Substitutions in a minibinder against a thioesterase-like protein

The binder covers a surface where exposed strands run alongside an acidic patch and neighbouring helices. This surface belongs to a fluoroacetyl-CoA-specific thioesterase-like domain-containing protein from the Terrabacteria group. All structures and binding effects here are computed, and only experiments could confirm them.

Target sequence: MLTPMTLTPGLRAQLLIMVEKEDTATKVGSGDVPVLATPRLLAFAEQATVQAVAGALEPGQTSVGTKVALEHLVASPVGTHVEITAELTEVAERRLVFTFTARDRQTTVATGTVERVVVDRERFLAKLSR

Starting binder, a helical design of 67 residues: NREQRRELRGIIRNAQRQLGRVIRQKAEAARTLGGESGALKQYQKRRLIRALESAIRMYQEELAALQ

The predicted pose of the binder on its target:
């Protein structure tokens, strides 16, 4: 019998990416240097936060990002492997706080925090169409 | 050296196991997920597979270079 997951601090996920041309600041439009774009790194970090809690959300629930803080410390050229780890550190009702670290082997490439809010997906989308 | 080779072999084995799991998960998800959510998850798994394959190749080359 599978034990249901609950939405508690300590939930985590790791995501491995290889930097592709489509991920560069030049291609994303956020700069003119062909290295991993900061907004693309943030998108990968958010993906890790989604994965970290995927098994703990109830049917019909999703989460949306609300606040981010990011320090992008090291440039990553195309072909670089980056591992992002996200961990849930706080749960306050529907508000979730994560920390994340991105690493290239032993080098810390980025650190930061992501906040998300758990919502009912259909209700959330219905409010937007008014 | 011998310690480095042992560490690299462990890293390679772990990555190969993860690659197998992701490939299986992708095939299973293709049968049960659809729509926009399913397409995004397939894309994310394809990226992970490419990253794992590339990392394994890189570590294998490093291992071969140690004498």

Substitutions always refer to the binder. Each round is compared with the baseline, the best design up to that point.

In round 1, p.Arg47Tyr + p.Met58Glu is predicted to bind far more weakly, with no reliable placement on the target. In the baseline, binder Arg47 on helix 2 forms salt bridges with target Glu22 and Asp23, hydrogen-bonds to the Met18 backbone and lies against Glu20 and Phe44. Tyrosine lacks the charge this patch probably needs, though replacing binder Met58, which grazes target His81 and Arg105, may also contribute.

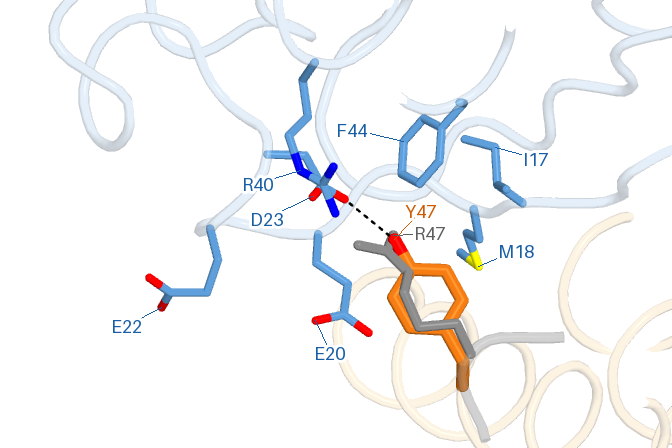
The p.Arg47Tyr site, with the old side chain gray, the new one orange and target residues, including Glu20, Glu22 and Asp23, blue. In every panel, a dashed line is a polar contact in that particular model; the text follows the consensus of the predictions, so the two can differ.

Round 2 makes p.Ser37Gln, which is predicted to bind far more tightly and becomes the baseline. The serine, on helix 2, has no lasting contact, while the longer glutamine just reaches target Arg121. So light a touch hardly explains the size of the gain.

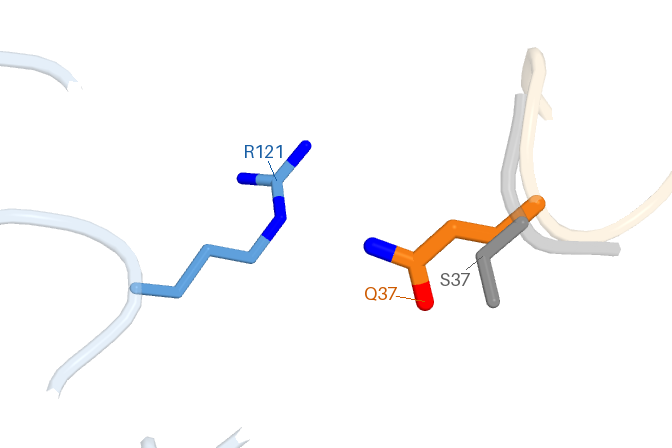
The p.Ser37Gln site beside target Arg121.

With p.Gln44Leu in round 3, the design is predicted to bind more weakly. Both side chains rest against Gln47 on a target helix, so the polar amide may simply suit that neighbour better than a hydrocarbon does.

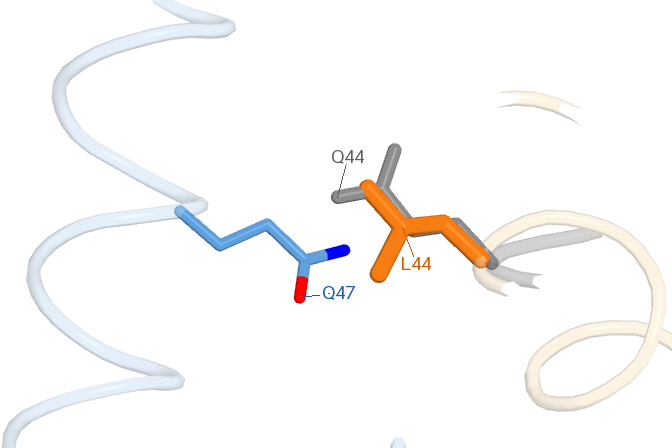
The p.Gln44Leu site with target Gln47.

Round 4 combines p.Arg47Tyr + p.Glu62Asp, and predicted binding is far weaker, with no dependable pose. Tyrosine again removes the charge facing the acidic patch. The shorter aspartate might also strain the salt bridge from binder position 62 to target Arg105.

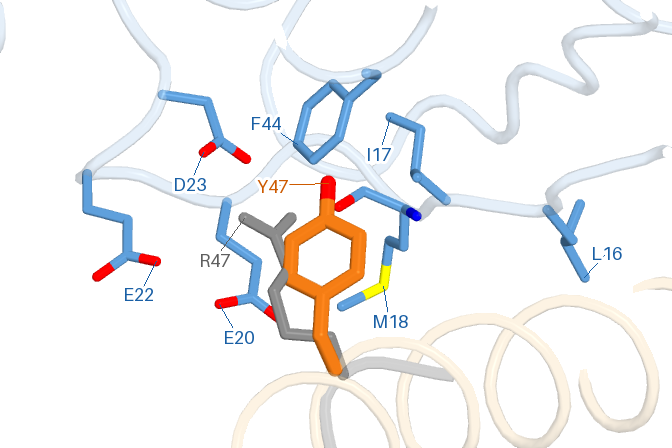
An overlay of p.Arg47Tyr on the baseline pose, near target Met18, Glu22 and Asp23.

The round 5 variant, p.Ala15Leu + p.Gln18Arg, is predicted to bind more tightly, and both substitutions are kept. Neither of these helix 1 positions holds a steady contact beforehand. Now binder Leu15 brushes target Leu16, and binder Arg18 forms a salt bridge with target Glu83 on a strand. The charge pair is a plausible contributor, but this round cannot divide the credit.

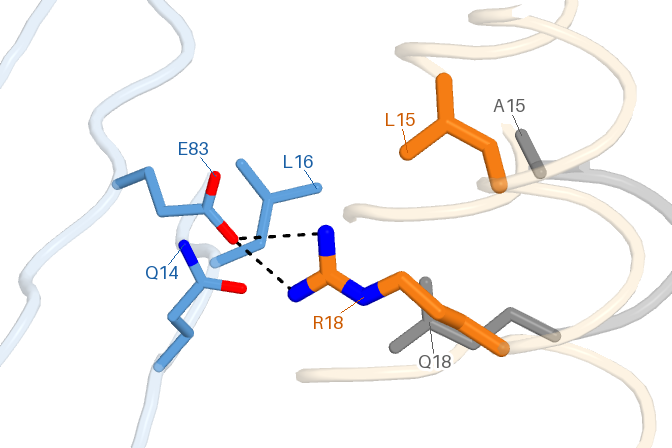
The p.Ala15Leu + p.Gln18Arg sites with target Gln14, Leu16 and Glu83.

For p.Leu15Val + p.Gln44Tyr, round 6 predicts far weaker binding. Valine loses the light contact with target Leu16, and tyrosine no longer rests on target Gln47. One may be too short and the other too bulky for its place.

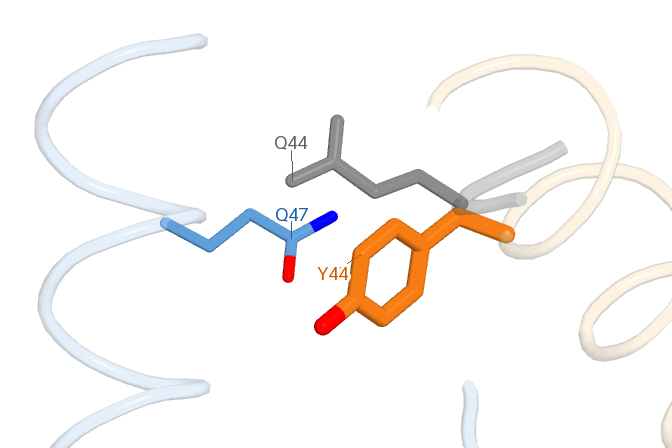
The p.Gln44Tyr site next to target Gln47.

Round 7 tests p.Arg47Met + p.Tyr59Arg, which is predicted to bind far more weakly and cannot be placed with confidence. Methionine keeps much of arginine's length but cannot form its salt bridges. Binder Tyr59 lies against target Arg105 in the baseline, so an arginine there could add repulsion.

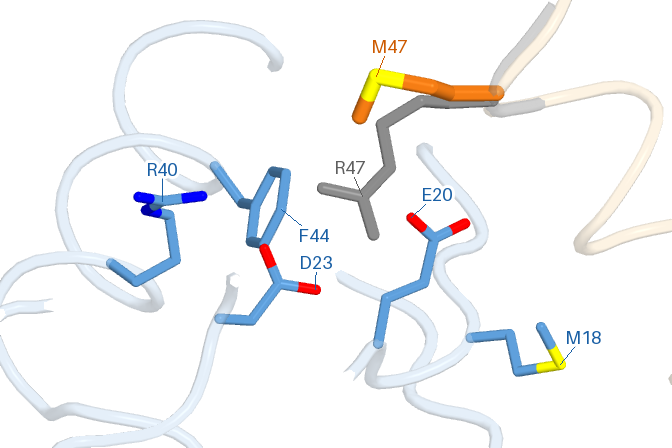
An overlay of p.Arg47Met on the baseline pose, near target Met18, Glu20 and Asp23.

On its own in round 8, p.Arg47Val is predicted to bind far more weakly, leaving the pose uncertain. This isolates binder position 47. A short, branched hydrocarbon can replace neither the salt bridges nor the hydrogen bond to the target Met18 backbone, which likely accounts for the loss.

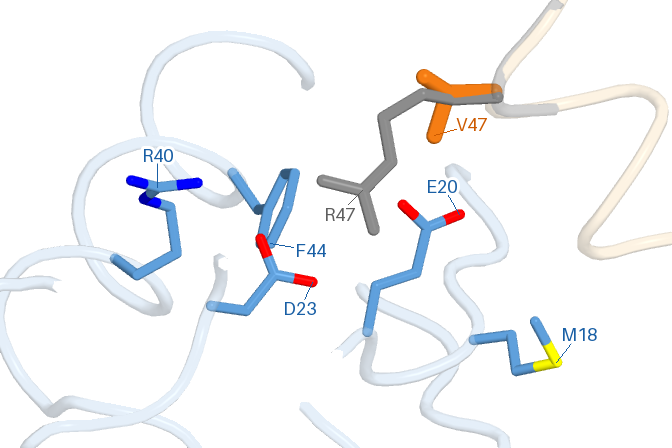
The p.Arg47Val variant on the baseline pose, with target Met18, Glu20 and Asp23.

Round 9 brings p.Gln37Arg + p.Leu48Glu, a pair that is predicted to bind more tightly and is carried forward. Binder Arg37 lies against target Arg121 despite their like charges, while binder position 48 shifts its contact from target Leu16 to target Leu15. Both new side chains have methylene groups available for packing, but the contacts offer no clear reason for the gain.

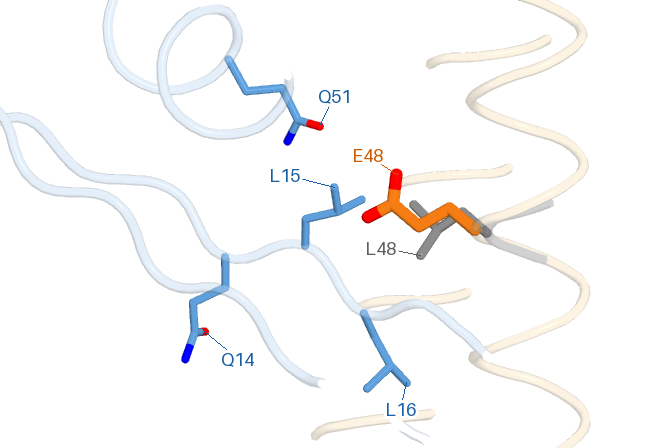
The p.Leu48Glu site among target Gln14, Leu15, Leu16 and Gln51.

After p.Gln44Asn + p.Ala55Ser in round 10, the binder is predicted to bind more weakly. Asparagine still meets target Gln47, and serine retains alanine's packing and backbone hydrogen bond with target His81. The unchanged contacts leave the loss unexplained.

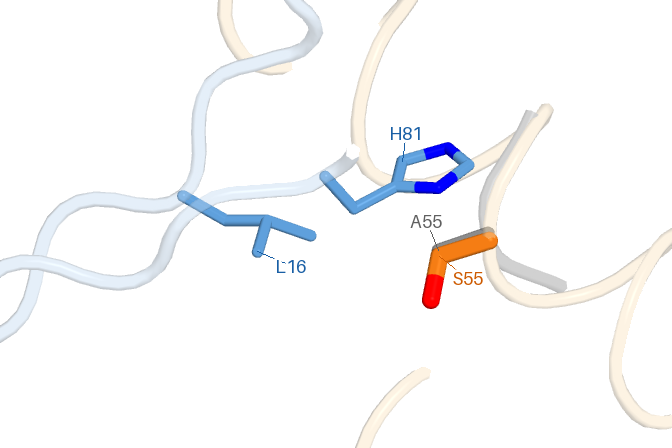
The p.Ala55Ser site with target Leu16 and His81.

In round 11, p.Arg47Lys + p.Met58Tyr is predicted to bind more weakly. Lysine keeps the salt bridges to target Glu20, Glu22 and Asp23 but loses the hydrogen bond to the Met18 backbone. The new tyrosine hydrogen-bonds to target Arg105, while binder Tyr59 and Glu62 lose their hold on that residue. Positive charge at binder position 47 seems to preserve the pose, although either substitution could cause the decline.

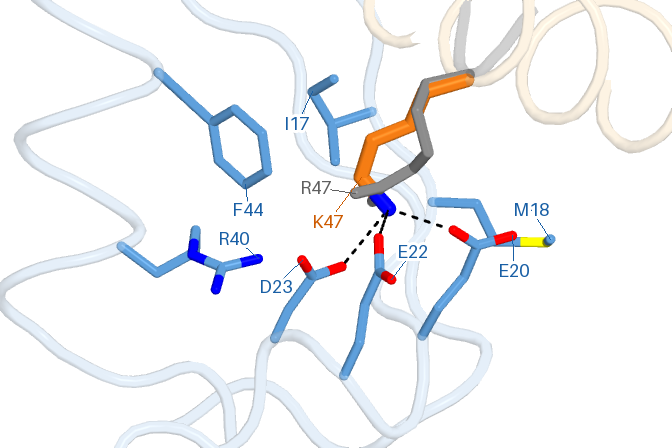
The p.Arg47Lys site facing target Met18, Glu20, Glu22 and Asp23.

Round 12 pairs p.Gln44Arg + p.Met58Glu, giving far weaker predicted binding and no trustworthy pose. Charged residues replace neutral ones that sit by target Gln47 and His81, respectively. Which is less well tolerated remains unclear.

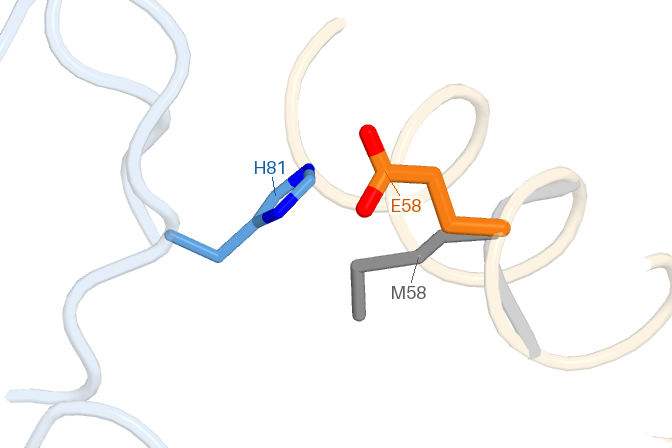
An overlay of p.Met58Glu on the baseline pose, beside target His81.

The single substitution p.Tyr59Asp, in round 13, is predicted to bind far more weakly. The tyrosine lies against target Arg105, whereas aspartate finds no steady partner despite its complementary charge. Binder Arg18 and Arg37 also lose their contacts, suggesting that the aromatic ring helps seat the whole binder.

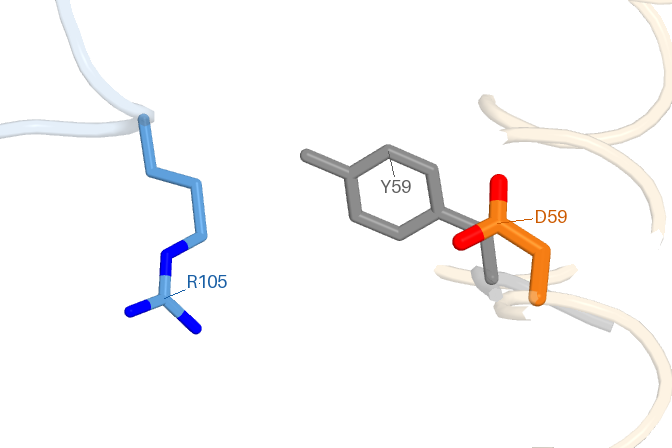
The p.Tyr59Asp site with target Arg105.

With p.Tyr43Phe + p.Glu48Asp, the round 14 design is predicted to bind more weakly. Phenylalanine lacks tyrosine's hydroxyl and loses the hydrogen bond to target Glu22. The shorter aspartate only skims target Leu15 and Gln47. Either loss could matter.

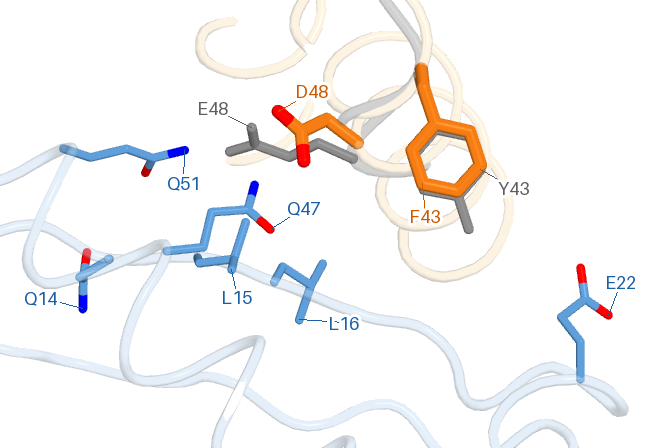
The p.Tyr43Phe + p.Glu48Asp sites with target Leu15, Glu22 and Gln47.

Round 15 introduces p.Arg18Glu + p.Arg50Leu, which is predicted to bind far more weakly, with no settled placement. In the baseline these arginines pair with target Glu83 and Glu20, respectively. Reversing one charge and removing the other presumably breaks both pairings and may add repulsion.

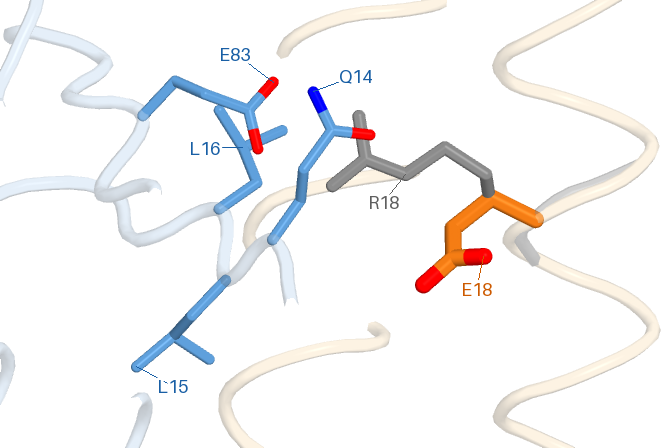
The p.Arg18Glu variant on the baseline pose, near target Gln14, Leu16 and Glu83.

In round 16, p.Ala51Val weakens predicted binding. Valine sits on the same target strand residues as alanine, Leu16, Ile17 and Met18, but binder Ala55 loses its contacts with target His81, and binder Arg47 stops packing against target Glu20. The extra bulk may push the helix away from the strands.

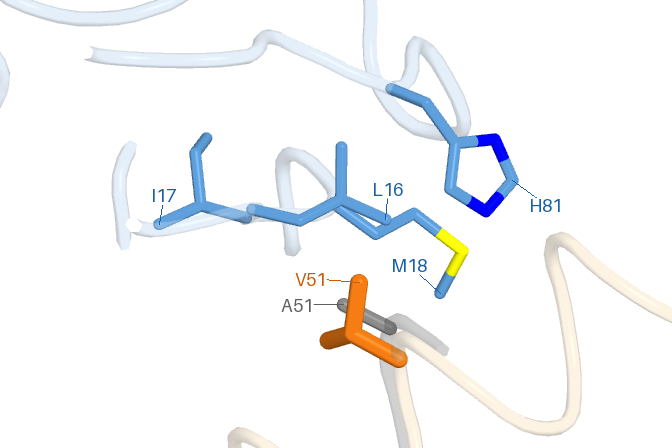
The p.Ala51Val site with target Leu16, Ile17, Met18 and His81.

The round 17 pair, p.Leu15Ile + p.Arg50Glu, is predicted to bind far more weakly and yields no reliable pose. Glutamate replaces the salt bridge partner of target Glu20 with a like charge. That looks more disruptive than reshaping a light contact with target Leu16, but neither substitution is tested alone.

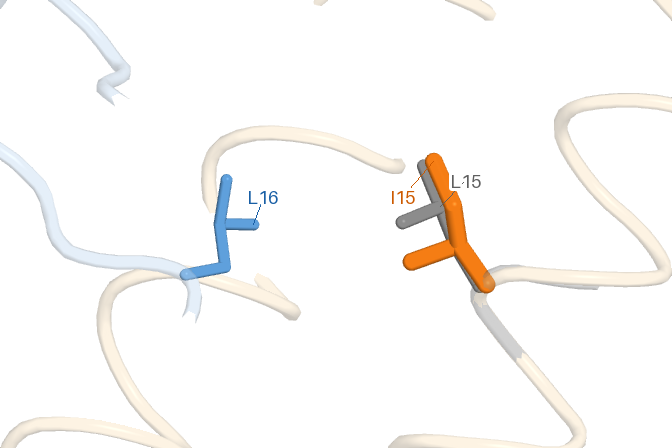
An overlay of p.Leu15Ile on the baseline pose, beside target Leu16.

Round 18 applies p.Arg18Gln + p.Gln44Leu, and the result is predicted to bind more weakly. Glutamine gives up the salt bridge to target Glu83 and only grazes target Gln14 and Leu16. Leucine still meets target Gln47 but is unfavourable alone in round 3, so both may contribute.

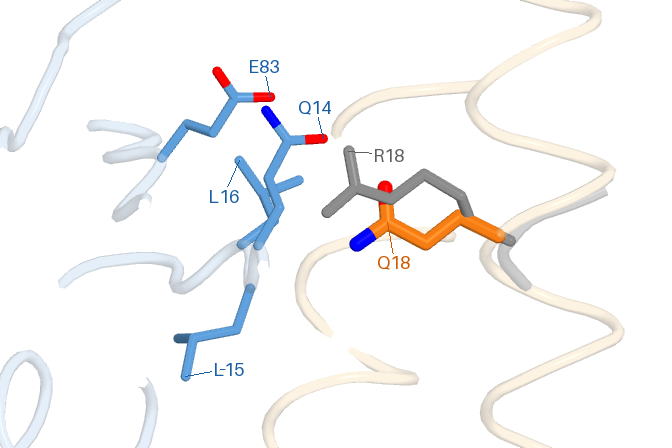
The p.Arg18Gln site with target Gln14, Leu16 and Glu83.

For p.Arg47Ile in round 19, predicted binding is far weaker and the pose is unresolved. Like valine, isoleucine offers the target's acidic patch neither a charge nor a side-chain hydrogen bond, which is the probable cause.

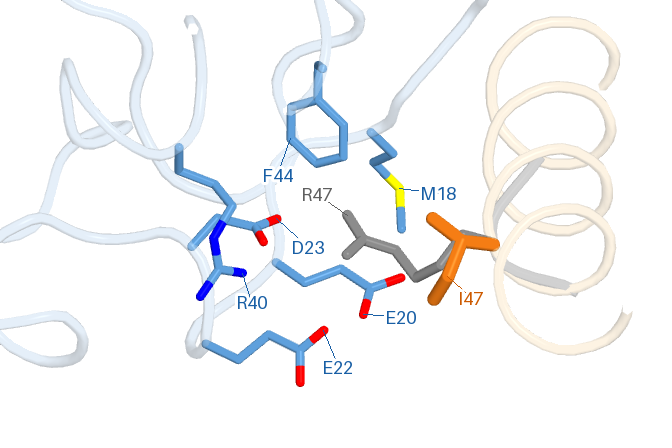
The p.Arg47Ile variant on the baseline pose, near target Glu20, Glu22 and Asp23.

The best design overall is the round 9 baseline, which is predicted to bind far more tightly than the start. Relative to that sequence it carries p.Ala15Leu + p.Gln18Arg + p.Ser37Arg + p.Leu48Glu.

Final binder: NREQRRELRGIIRNLQRRLGRVIRQKAEAARTLGGERGALKQYQKRREIRALESAIRMYQEELAALQ

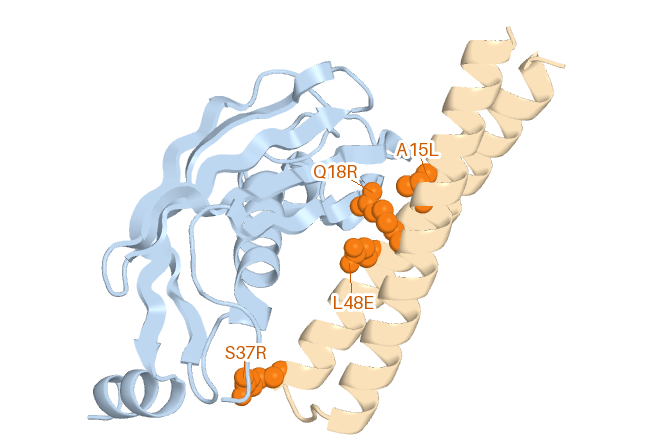
The final complex, with the target pale blue, the binder pale orange and side chains that differ from the start as orange spheres.

The predictions favour a binder whose helix 2 presents positive charge to target Glu20, Glu22 and Asp23. Binder Arg47 has the strongest support, with Arg50 and the hydroxyl of Tyr43 implicated only through paired substitutions. Along the same helix, they favour glutamine at 44, a small alanine at 51 against the target strand, and tyrosine at 59 against target Arg105. Binder Leu52, Ser54, Ala55 and Glu62 complete this face, though none is varied alone.

At the edges, the favoured binder has a long polar side chain at 37 and glutamate at 48, along with leucine at 15 and an arginine at 18 that reaches target Glu83. The predictions argue against an uncharged residue at binder position 47, leucine at 44, added bulk at 51 and aspartate at 59, and, less directly, against acidic residues at 18, 50 and 58.